Fitting a nanobody to a cysteine-rich CPCC protein

How can one binder satisfy a surface that is both greasy and charged? On this bacterial cysteine-rich CPCC domain-containing protein, tryptophans and leucines lie among arginines and acidic side chains, so a nanobody must cover hydrophobic groups without stranding polar ones. All structures and outcomes here are computed, and none has been confirmed by experiment.

Target sequence: MIERTCDLCAAARLTTWYHEDTVCWVADCEICDVPMVVWRRHGTAPPASELAHMTATLERVARERFGEFWVDGHRRNIPDHWHAHGRPQGAAALSWWTRRLRR

Starting nanobody: QVQLQESGGGLVAAGGSLRLSCAASGNNIENFSVGWYRQAPGKERELVASIFINGWTYYADSVKGRFTISRDNAKNTVYLAMASLKPEDTAVYYCAAADESDSLRRRRRGRESFYWGQGTQVTVSS

Here is the predicted structure of the unmutated complex.
């Protein structure tokens, strides 16, 4: 299901995209500047196989970007469209933090 | 957007303790990763401690074991508890916050990804 007023349904190419397929896309979050995986369909409960696929895809991208990372599934501003962030952890988090300060 | 105000600095004898506060307004601090920086005269600003959005904390080697960062979302405030203070801890201490919110096009307008407080002086006498 697509919701016309949902920014994630729009799938606008506003940042670097790392992956796309019929299930999901992975691109940088505009605000926190880390990869996020976004389900193509509007809703909160992807089928188990799609959830596994999206999680694995995000992990590959986040590992390549940061090495040490964690998956943040907490939806803060868009609670009705499934997505997750791959955030840096440990030494990678420090490097990322310092880089954001300079922007 | 978020506004940050530090408080709790002052003069303290070596070995003493202080607790700095970074009070946030205009947004919920729980949506931010927060760090404390310090800058002594003639030196570069350095990261002292951070608390990330997942609760993970980082401490610079020079303060590890003596300083504790914590977050109280109900008070919209981040704290830096400083114990066993040394003269070399003398500096202006700054709170900084990085926005970890979801991507929203409308929120991007007029928003920064990183915000600073104005600083609070800590002076540790020998």
């Amino acid at each position: 299901m697509i919701e016309r007023t949902c920014d994630l349904c729009a799938a606008a190419r506003l940042t670097t995209w790392y992956h796309e397929d019929t299930v999901c896309w992975v691109a940088d979050c505009e605000i926190c500047d880390v990869p996020m995986v976004v389900w193509r369909r509007h809703g909160t409960a992807p089928p188990a196989s799609e959830l596994a696929h999206m999680t694995a895809t995000l992990e590959r991208v986040a590992r390549e970007r940061f090495g040490e990372f964690w998956v943040d599934g907490h939806r803060r501003n868009i609670p009705d469209h499934w997505h997750a962030h791959g955030r840096p952890q440990g030494a990678a988090a420090l490097s990322w933090w310092t880089r954001r300060l300079r922007r | 957007q978020v506004q940050l105000q530090e408080s709790g600095g002052g003069l303290v004898a070596a070995g003493g303790s202080l607790r700095l506060s970074c009070a946030a307004s205009g947004n919920n601090i729980e949506n931010f990763s927060v760090g404390w920086y310090r800058q002594a005269p003639g030196k570069e600003r350095e990261l002292v401690a951070s608390i990330f959005i997942n609760g993970w904390t980082y401490y610079a080697d020079s303060v590890k074991g003596r300083f504790t960062i914590s977050r109280d979302n109900a008070k919209n405030t981040v704290y830096l508890a400083m114990a066993s203070l040394k003269p070399e801890d003398t500096a202006v201490y700054y709170c900084a916050a990085a926005d970890e919110s979801d991507s929203l096009r409308r929120r991007r307008r007029g928003r920064e990804s990183f915000y600073w407080g104005q600083g609070t002086q800590v002076t540790v006498s020998s």

Numbering is sequential along each chain and follows no antibody scheme. Each step changes the nanobody and is compared with the reference, the best design so far.

1. R111Y and F114V alter CDR3, where Arg111 has no steady contact and Phe114 lies against the target's Trp97, Arg100 and Leu101. Predicted affinity is higher, and this becomes the reference. Tyr111 reaches target Ile31, while Val114 keeps Arg100 and Leu101 but leaves Trp97. Added hydrophobic contact or relieved crowding could explain the gain.

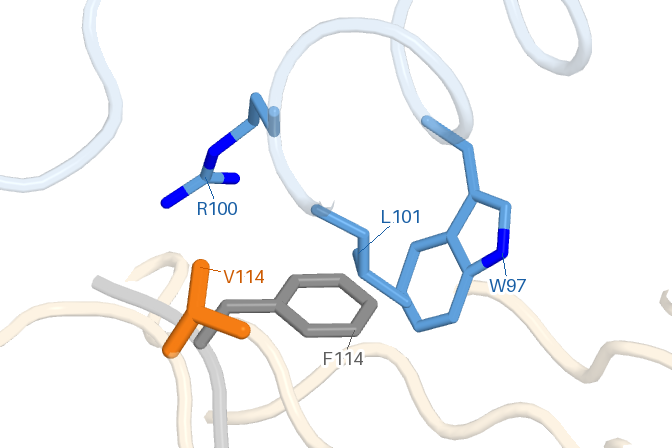
F114V beside target Trp97, Arg100 and Leu101, with the old side chain gray, the new one orange and target residues blue. Here and below, any dashes link polar atoms that lie close in one sampled model; the text follows the consensus of the predictions, so the two can differ.

2. S103G removes a CDR3 side chain that only grazes the target around Glu30, Ile31 and Met36. The modelled interaction gets stronger, and the change is kept. Gly103 adds no firm contact, so the benefit may come from a backbone that turns more freely in a tight spot.

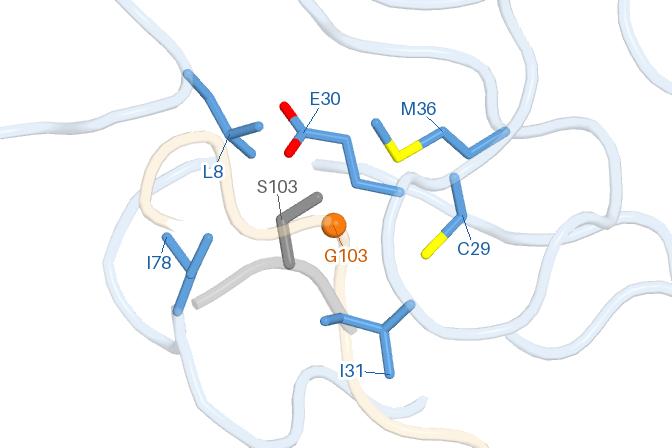
S103G near target Glu30, Ile31 and Met36.

3. I53L swaps isomers in CDR2, where Ile53 rests on target Trp70 and Arg76. The design ranks about the same, so the reference stays. Leu53 holds Trp70 and trades Arg76 for Arg87, suggesting that either hydrophobic shape serves.

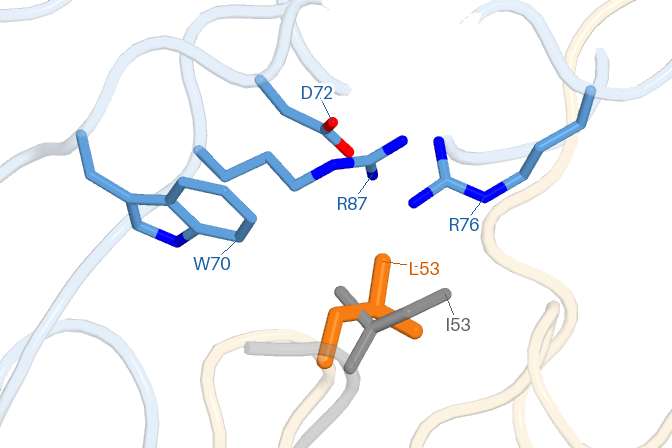
I53L with target Trp70, Arg76 and Arg87.

4. N54L replaces a CDR2 amide that also touches target Trp70. Predicted affinity is much lower. Leu54 still meets Trp70, but the binder's Trp56 and Tyr111 lose target Gly90 and Ile31, respectively. Asparagine's polarity or backbone preferences may help shape this loop.

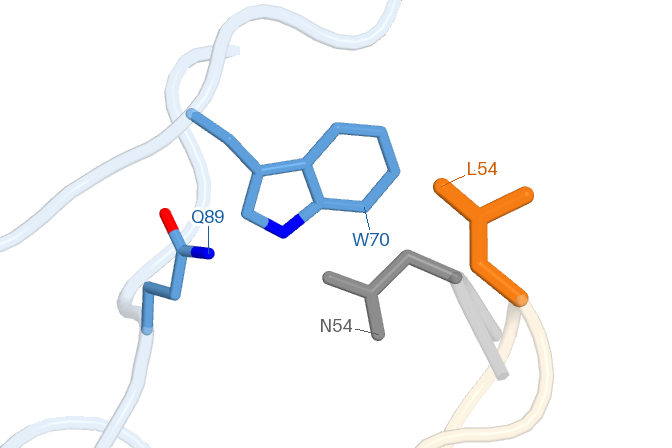
N54L beside target Trp70 and Gln89.

5. G35Y adds a ring at the end of CDR1, where Gly35 hardly reaches target Trp97. It is predicted to be very damaging. Tyr35 hydrogen-bonds to Trp97 and packs against it and Leu101, but the binder's Tyr37 loses its own hold on Trp97. The new ring probably intrudes on space already in use.

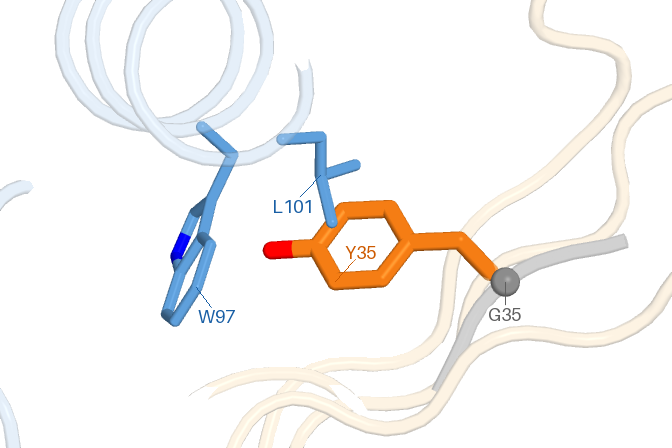
G35Y with target Trp97 and Leu101.

6. G103T and Y111L change a CDR3 glycine that skims target Glu30 and Ile31, and a tyrosine that leans on Ile31. The pair ranks worse. Thr103 gains a hydrogen bond to target Asn77, and Leu111 keeps Ile31. A cramped position 103 would fit step 2, though either change could be responsible.

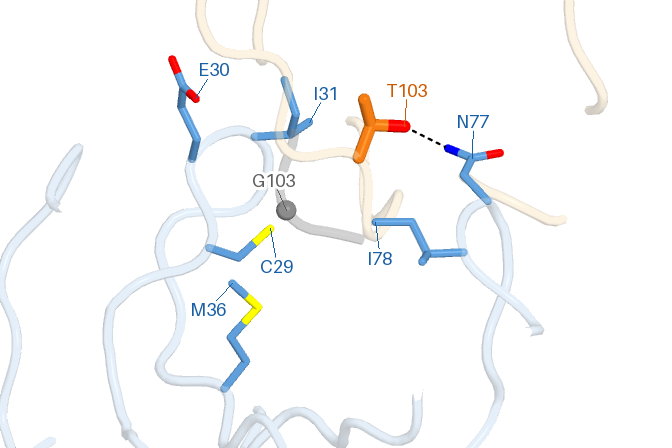
G103T among target Glu30, Ile31 and Asn77.

7. N54W puts an indole in place of the asparagine lying against target Trp70. The modelled interaction gets far weaker. Trp54 touches Trp70 and Arg87, while the binder's Asn31 and Tyr37 lose packing on target Arg76 and Trp97, respectively. Together with step 4, this suggests a position unsuited to hydrophobic bulk.

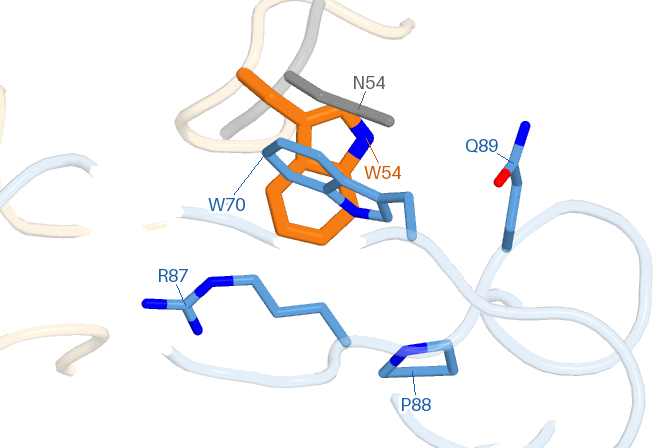
N54W near target Trp70 and Arg87.

8. S101L and D102R alter neighbours in CDR3. Ser101 makes only glancing contacts, whereas Asp102 hydrogen-bonds to the target's His83 and the backbone of Arg76, Asn77 and Ile78. Predicted affinity is sharply lower. The binder shifts, with Leu101 on target Arg76 and Arg102 making a backbone hydrogen bond to target Arg100. Arginine cannot accept hydrogen bonds as a carboxylate does, so the lost network is the likely cause, although the leucine may contribute.

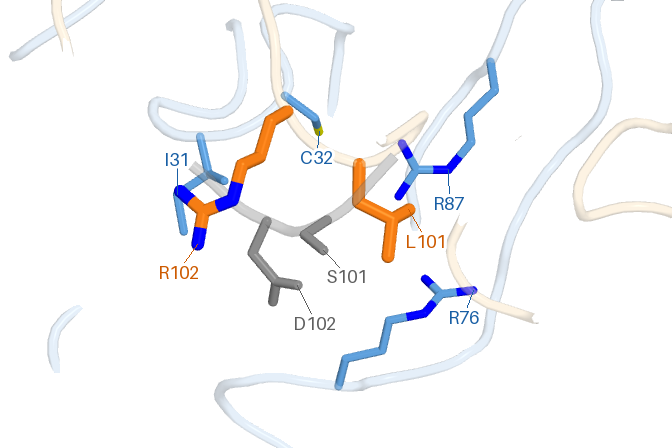
D102R and S101L near target Ile31, Arg76 and Arg87, with the old binder laid onto the new pose.

9. L104F and R109P come next in CDR3, where Leu104 brushes target Asp7, Glu30 and Ile31, and Arg109 has no lasting partner. The pair is predicted to be advantageous and becomes the reference. Phe104 settles among target Leu8, Ala12, Leu14, Thr15, Trp25, Ala27 and Met36, and the binder's Arg105 gains a salt bridge to Asp7. Filling this largely hydrophobic pocket is the plausible reason, though Pro109, also without a steady contact, might stiffen the loop.

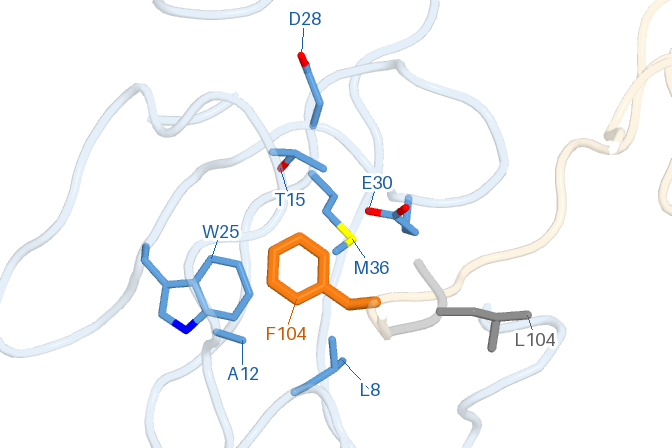
L104F with target Leu8, Ala12, Thr15, Trp25 and Met36.

10. G35L and Y58W enlarge the CDR1 glycine just within reach of target Trp97 and the CDR2 tyrosine on target Leu94. The design ranks far worse. Trp58 keeps Leu94, and Leu35 meets Trp97 and Leu101, but the binder's Tyr37 again loses Trp97. The echo of step 5 points to crowding at position 35, without clearing Trp58.

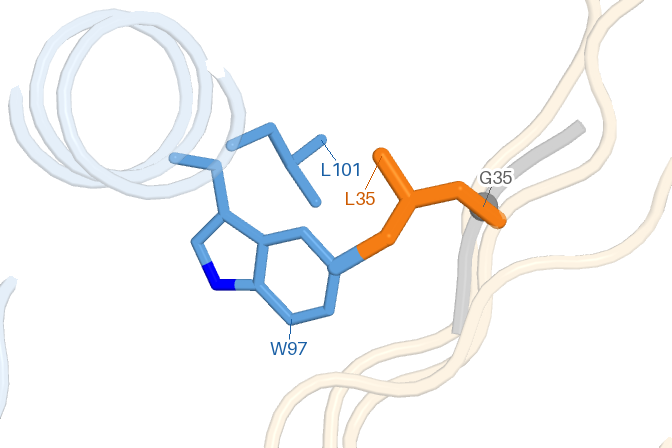
G35L beside target Trp97 and Leu101.

11. N31D acidifies a CDR1 residue touching target Arg76, while R105Y removes the CDR3 arginine paired with target Asp7. Predicted affinity is essentially unchanged. Asp31 forms a salt bridge with Arg76, Tyr105 makes a backbone hydrogen bond to target Glu30, and the binder's Arg107 loses its bridge to Glu30. Gains and losses may cancel.

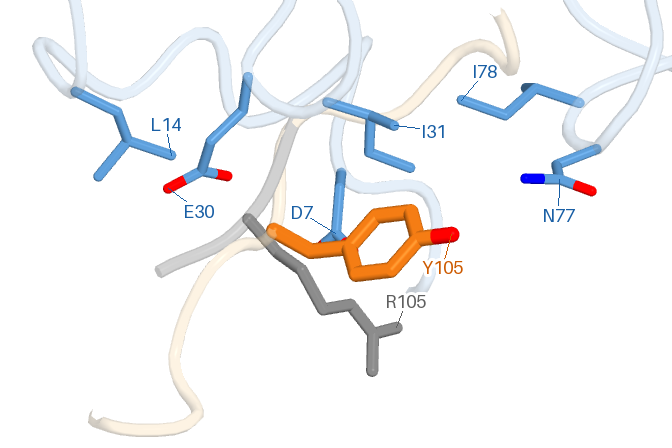
R105Y near target Asp7, Leu14 and Glu30.

12. I53L returns alongside S101G. In the reference, Ile53 contacts target Trp70 and Arg87, and Ser101 contacts Ile31. The pair is predicted to be tolerated, with no gain. Leu53 retains both partners and Gly101 only skirts Ile31, so the serine's contact seems dispensable.

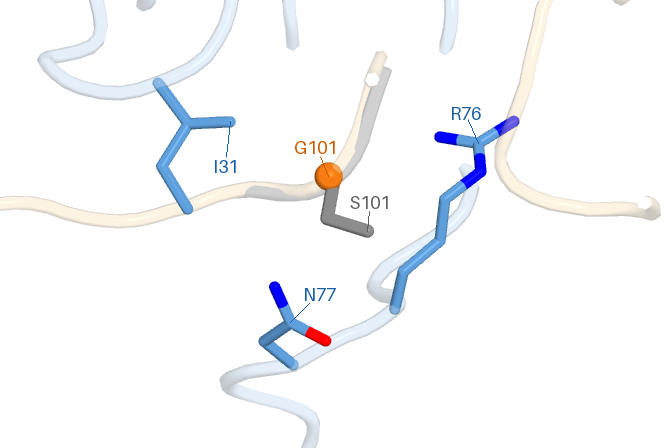
S101G with target Ile31, Arg76 and Asn77.

13. D99W replaces a CDR3 aspartate that rests on target Ile31 and bonds through its backbone to target Arg100. The modelled interaction gets much weaker. Trp99 keeps that bond but leaves Ile31, and the binder's Glu100 and Gly103 lose backbone hydrogen bonds to target Arg87 and Glu30, respectively. The large ring probably distorts the loop.

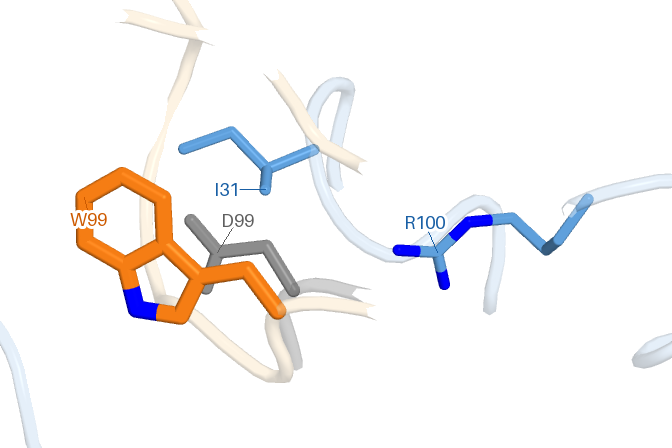
D99W beside target Ile31 and Arg100.

14. S33T and S101G change serines in CDR1 and CDR3 that touch target Trp97 and Ile31, respectively. The ranking barely moves. Thr33 stays on Trp97, and Gly101 again sits loosely. The binder's Tyr37 loses Trp97 here too, so that loss alone is unlikely to explain steps 5 and 10.

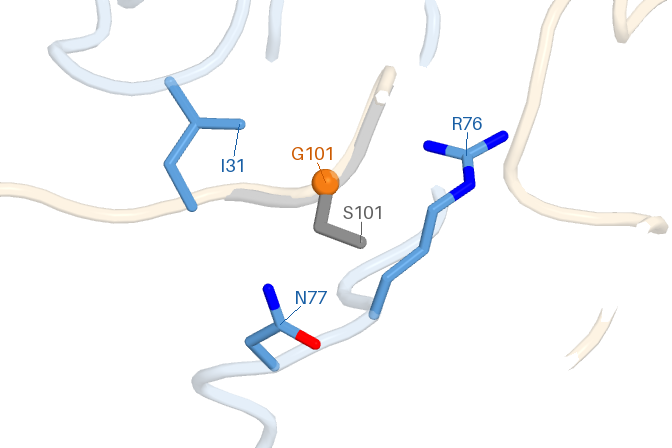
S101G near target Ile31, Arg76 and Asn77.

15. Y58V shrinks the CDR2 residue on target Leu94, and R106D reverses the charge of a CDR3 residue on target Leu14. Predicted affinity is lower. Val58 still touches Leu94, but Asp106 lies near target Glu30, and the binder's Phe52 loses Ala93. Repulsion between the acids, thinner packing, or both could be responsible.

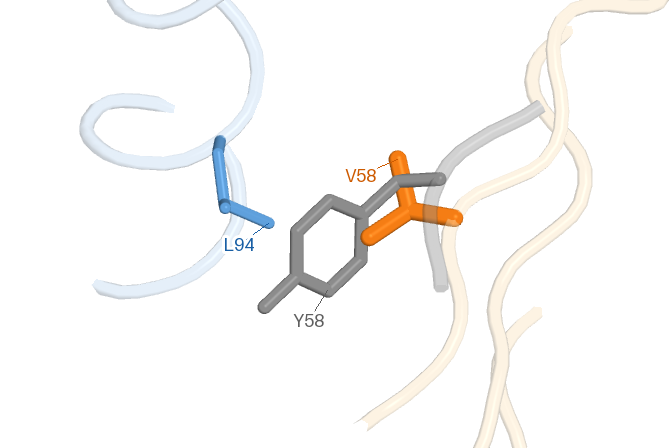
Y58V with target Leu94.

16. R106K substitutes lysine for the same arginine on target Leu14. It is predicted to be tolerated but no better. Lys106 scarcely reaches Leu14, which suggests that this contact matters little, at least while the positive charge remains.

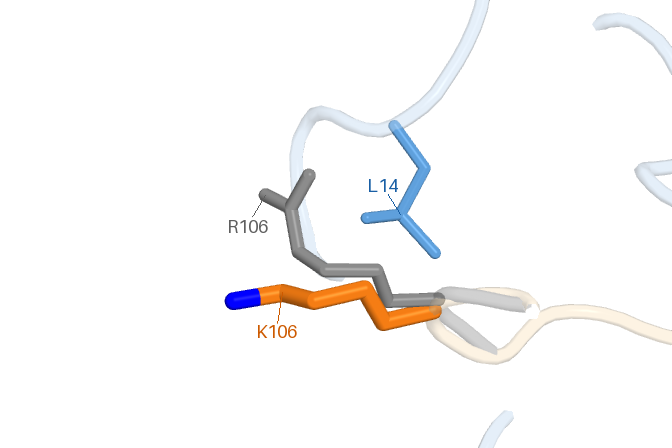
R106K beside target Leu14.

17. Y111I replaces a CDR3 tyrosine that now only brushes target Ile31. The modelled interaction is about as strong as before, and the reference stands. Ile111 packs against Ile31, so an aromatic ring appears unnecessary here.

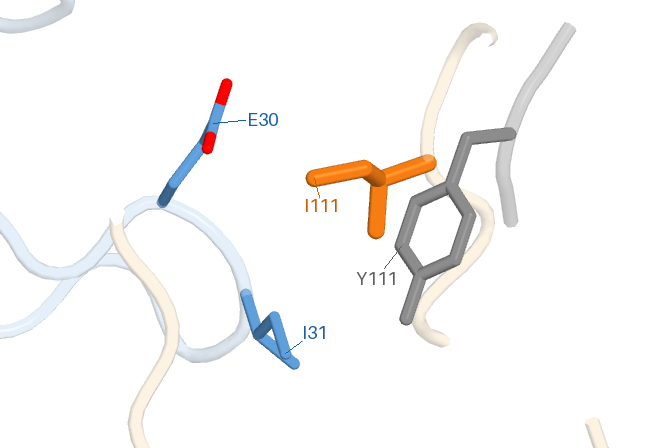
Y111I near target Glu30 and Ile31.

The best design overall comes from step 9. It carries S103G, L104F, R109P, R111Y and F114V, all in CDR3, and its predicted affinity is far higher than the start's, with a confidently modelled interface.

Final nanobody: QVQLQESGGGLVAAGGSLRLSCAASGNNIENFSVGWYRQAPGKERELVASIFINGWTYYADSVKGRFTISRDNAKNTVYLAMASLKPEDTAVYYCAAADESDGFRRRRPGYESVYWGQGTQVTVSS

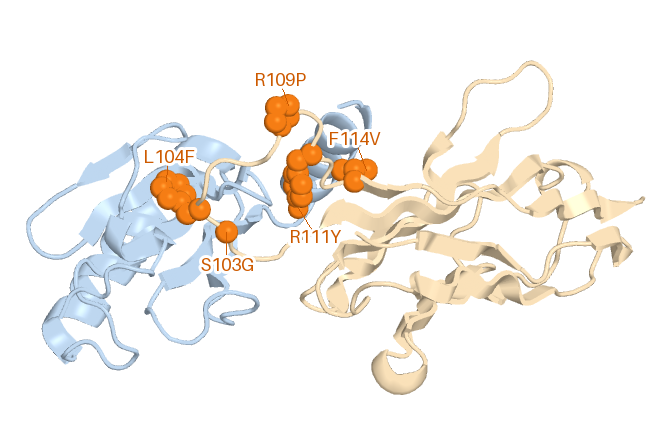
The final complex, with the target pale blue, the binder pale orange and side chains that differ from the start as orange spheres.

For this target, the predictions favor a CDR3 that combines hydrophobic filling with well-placed acids. Binder Phe104 occupies the pocket around target Leu8, Trp25 and Met36, with glycine preferred at 103. Asp102 bonds to His83 and the backbone from Arg76 to Ile78, while Glu100 pairs with target Arg87 and Arg100. The target's helix bearing Leu94, Trp97 and Leu101 is covered by binder Tyr37, Phe52, Tyr58, Val114 and Trp116, with glycine leaving room at 35.

There appears to be latitude for isoleucine or leucine at binder position 53, a small residue at 101, either arginine or lysine at 106, and tyrosine or isoleucine at 111. The predictions argue against bulk at 35 and 99 and large hydrophobic replacements for Asn54. From paired changes, they also caution against a positive charge at 102 and an acid at 106, near target Glu30. New contacts seem to pay only when the surrounding interface has room for them.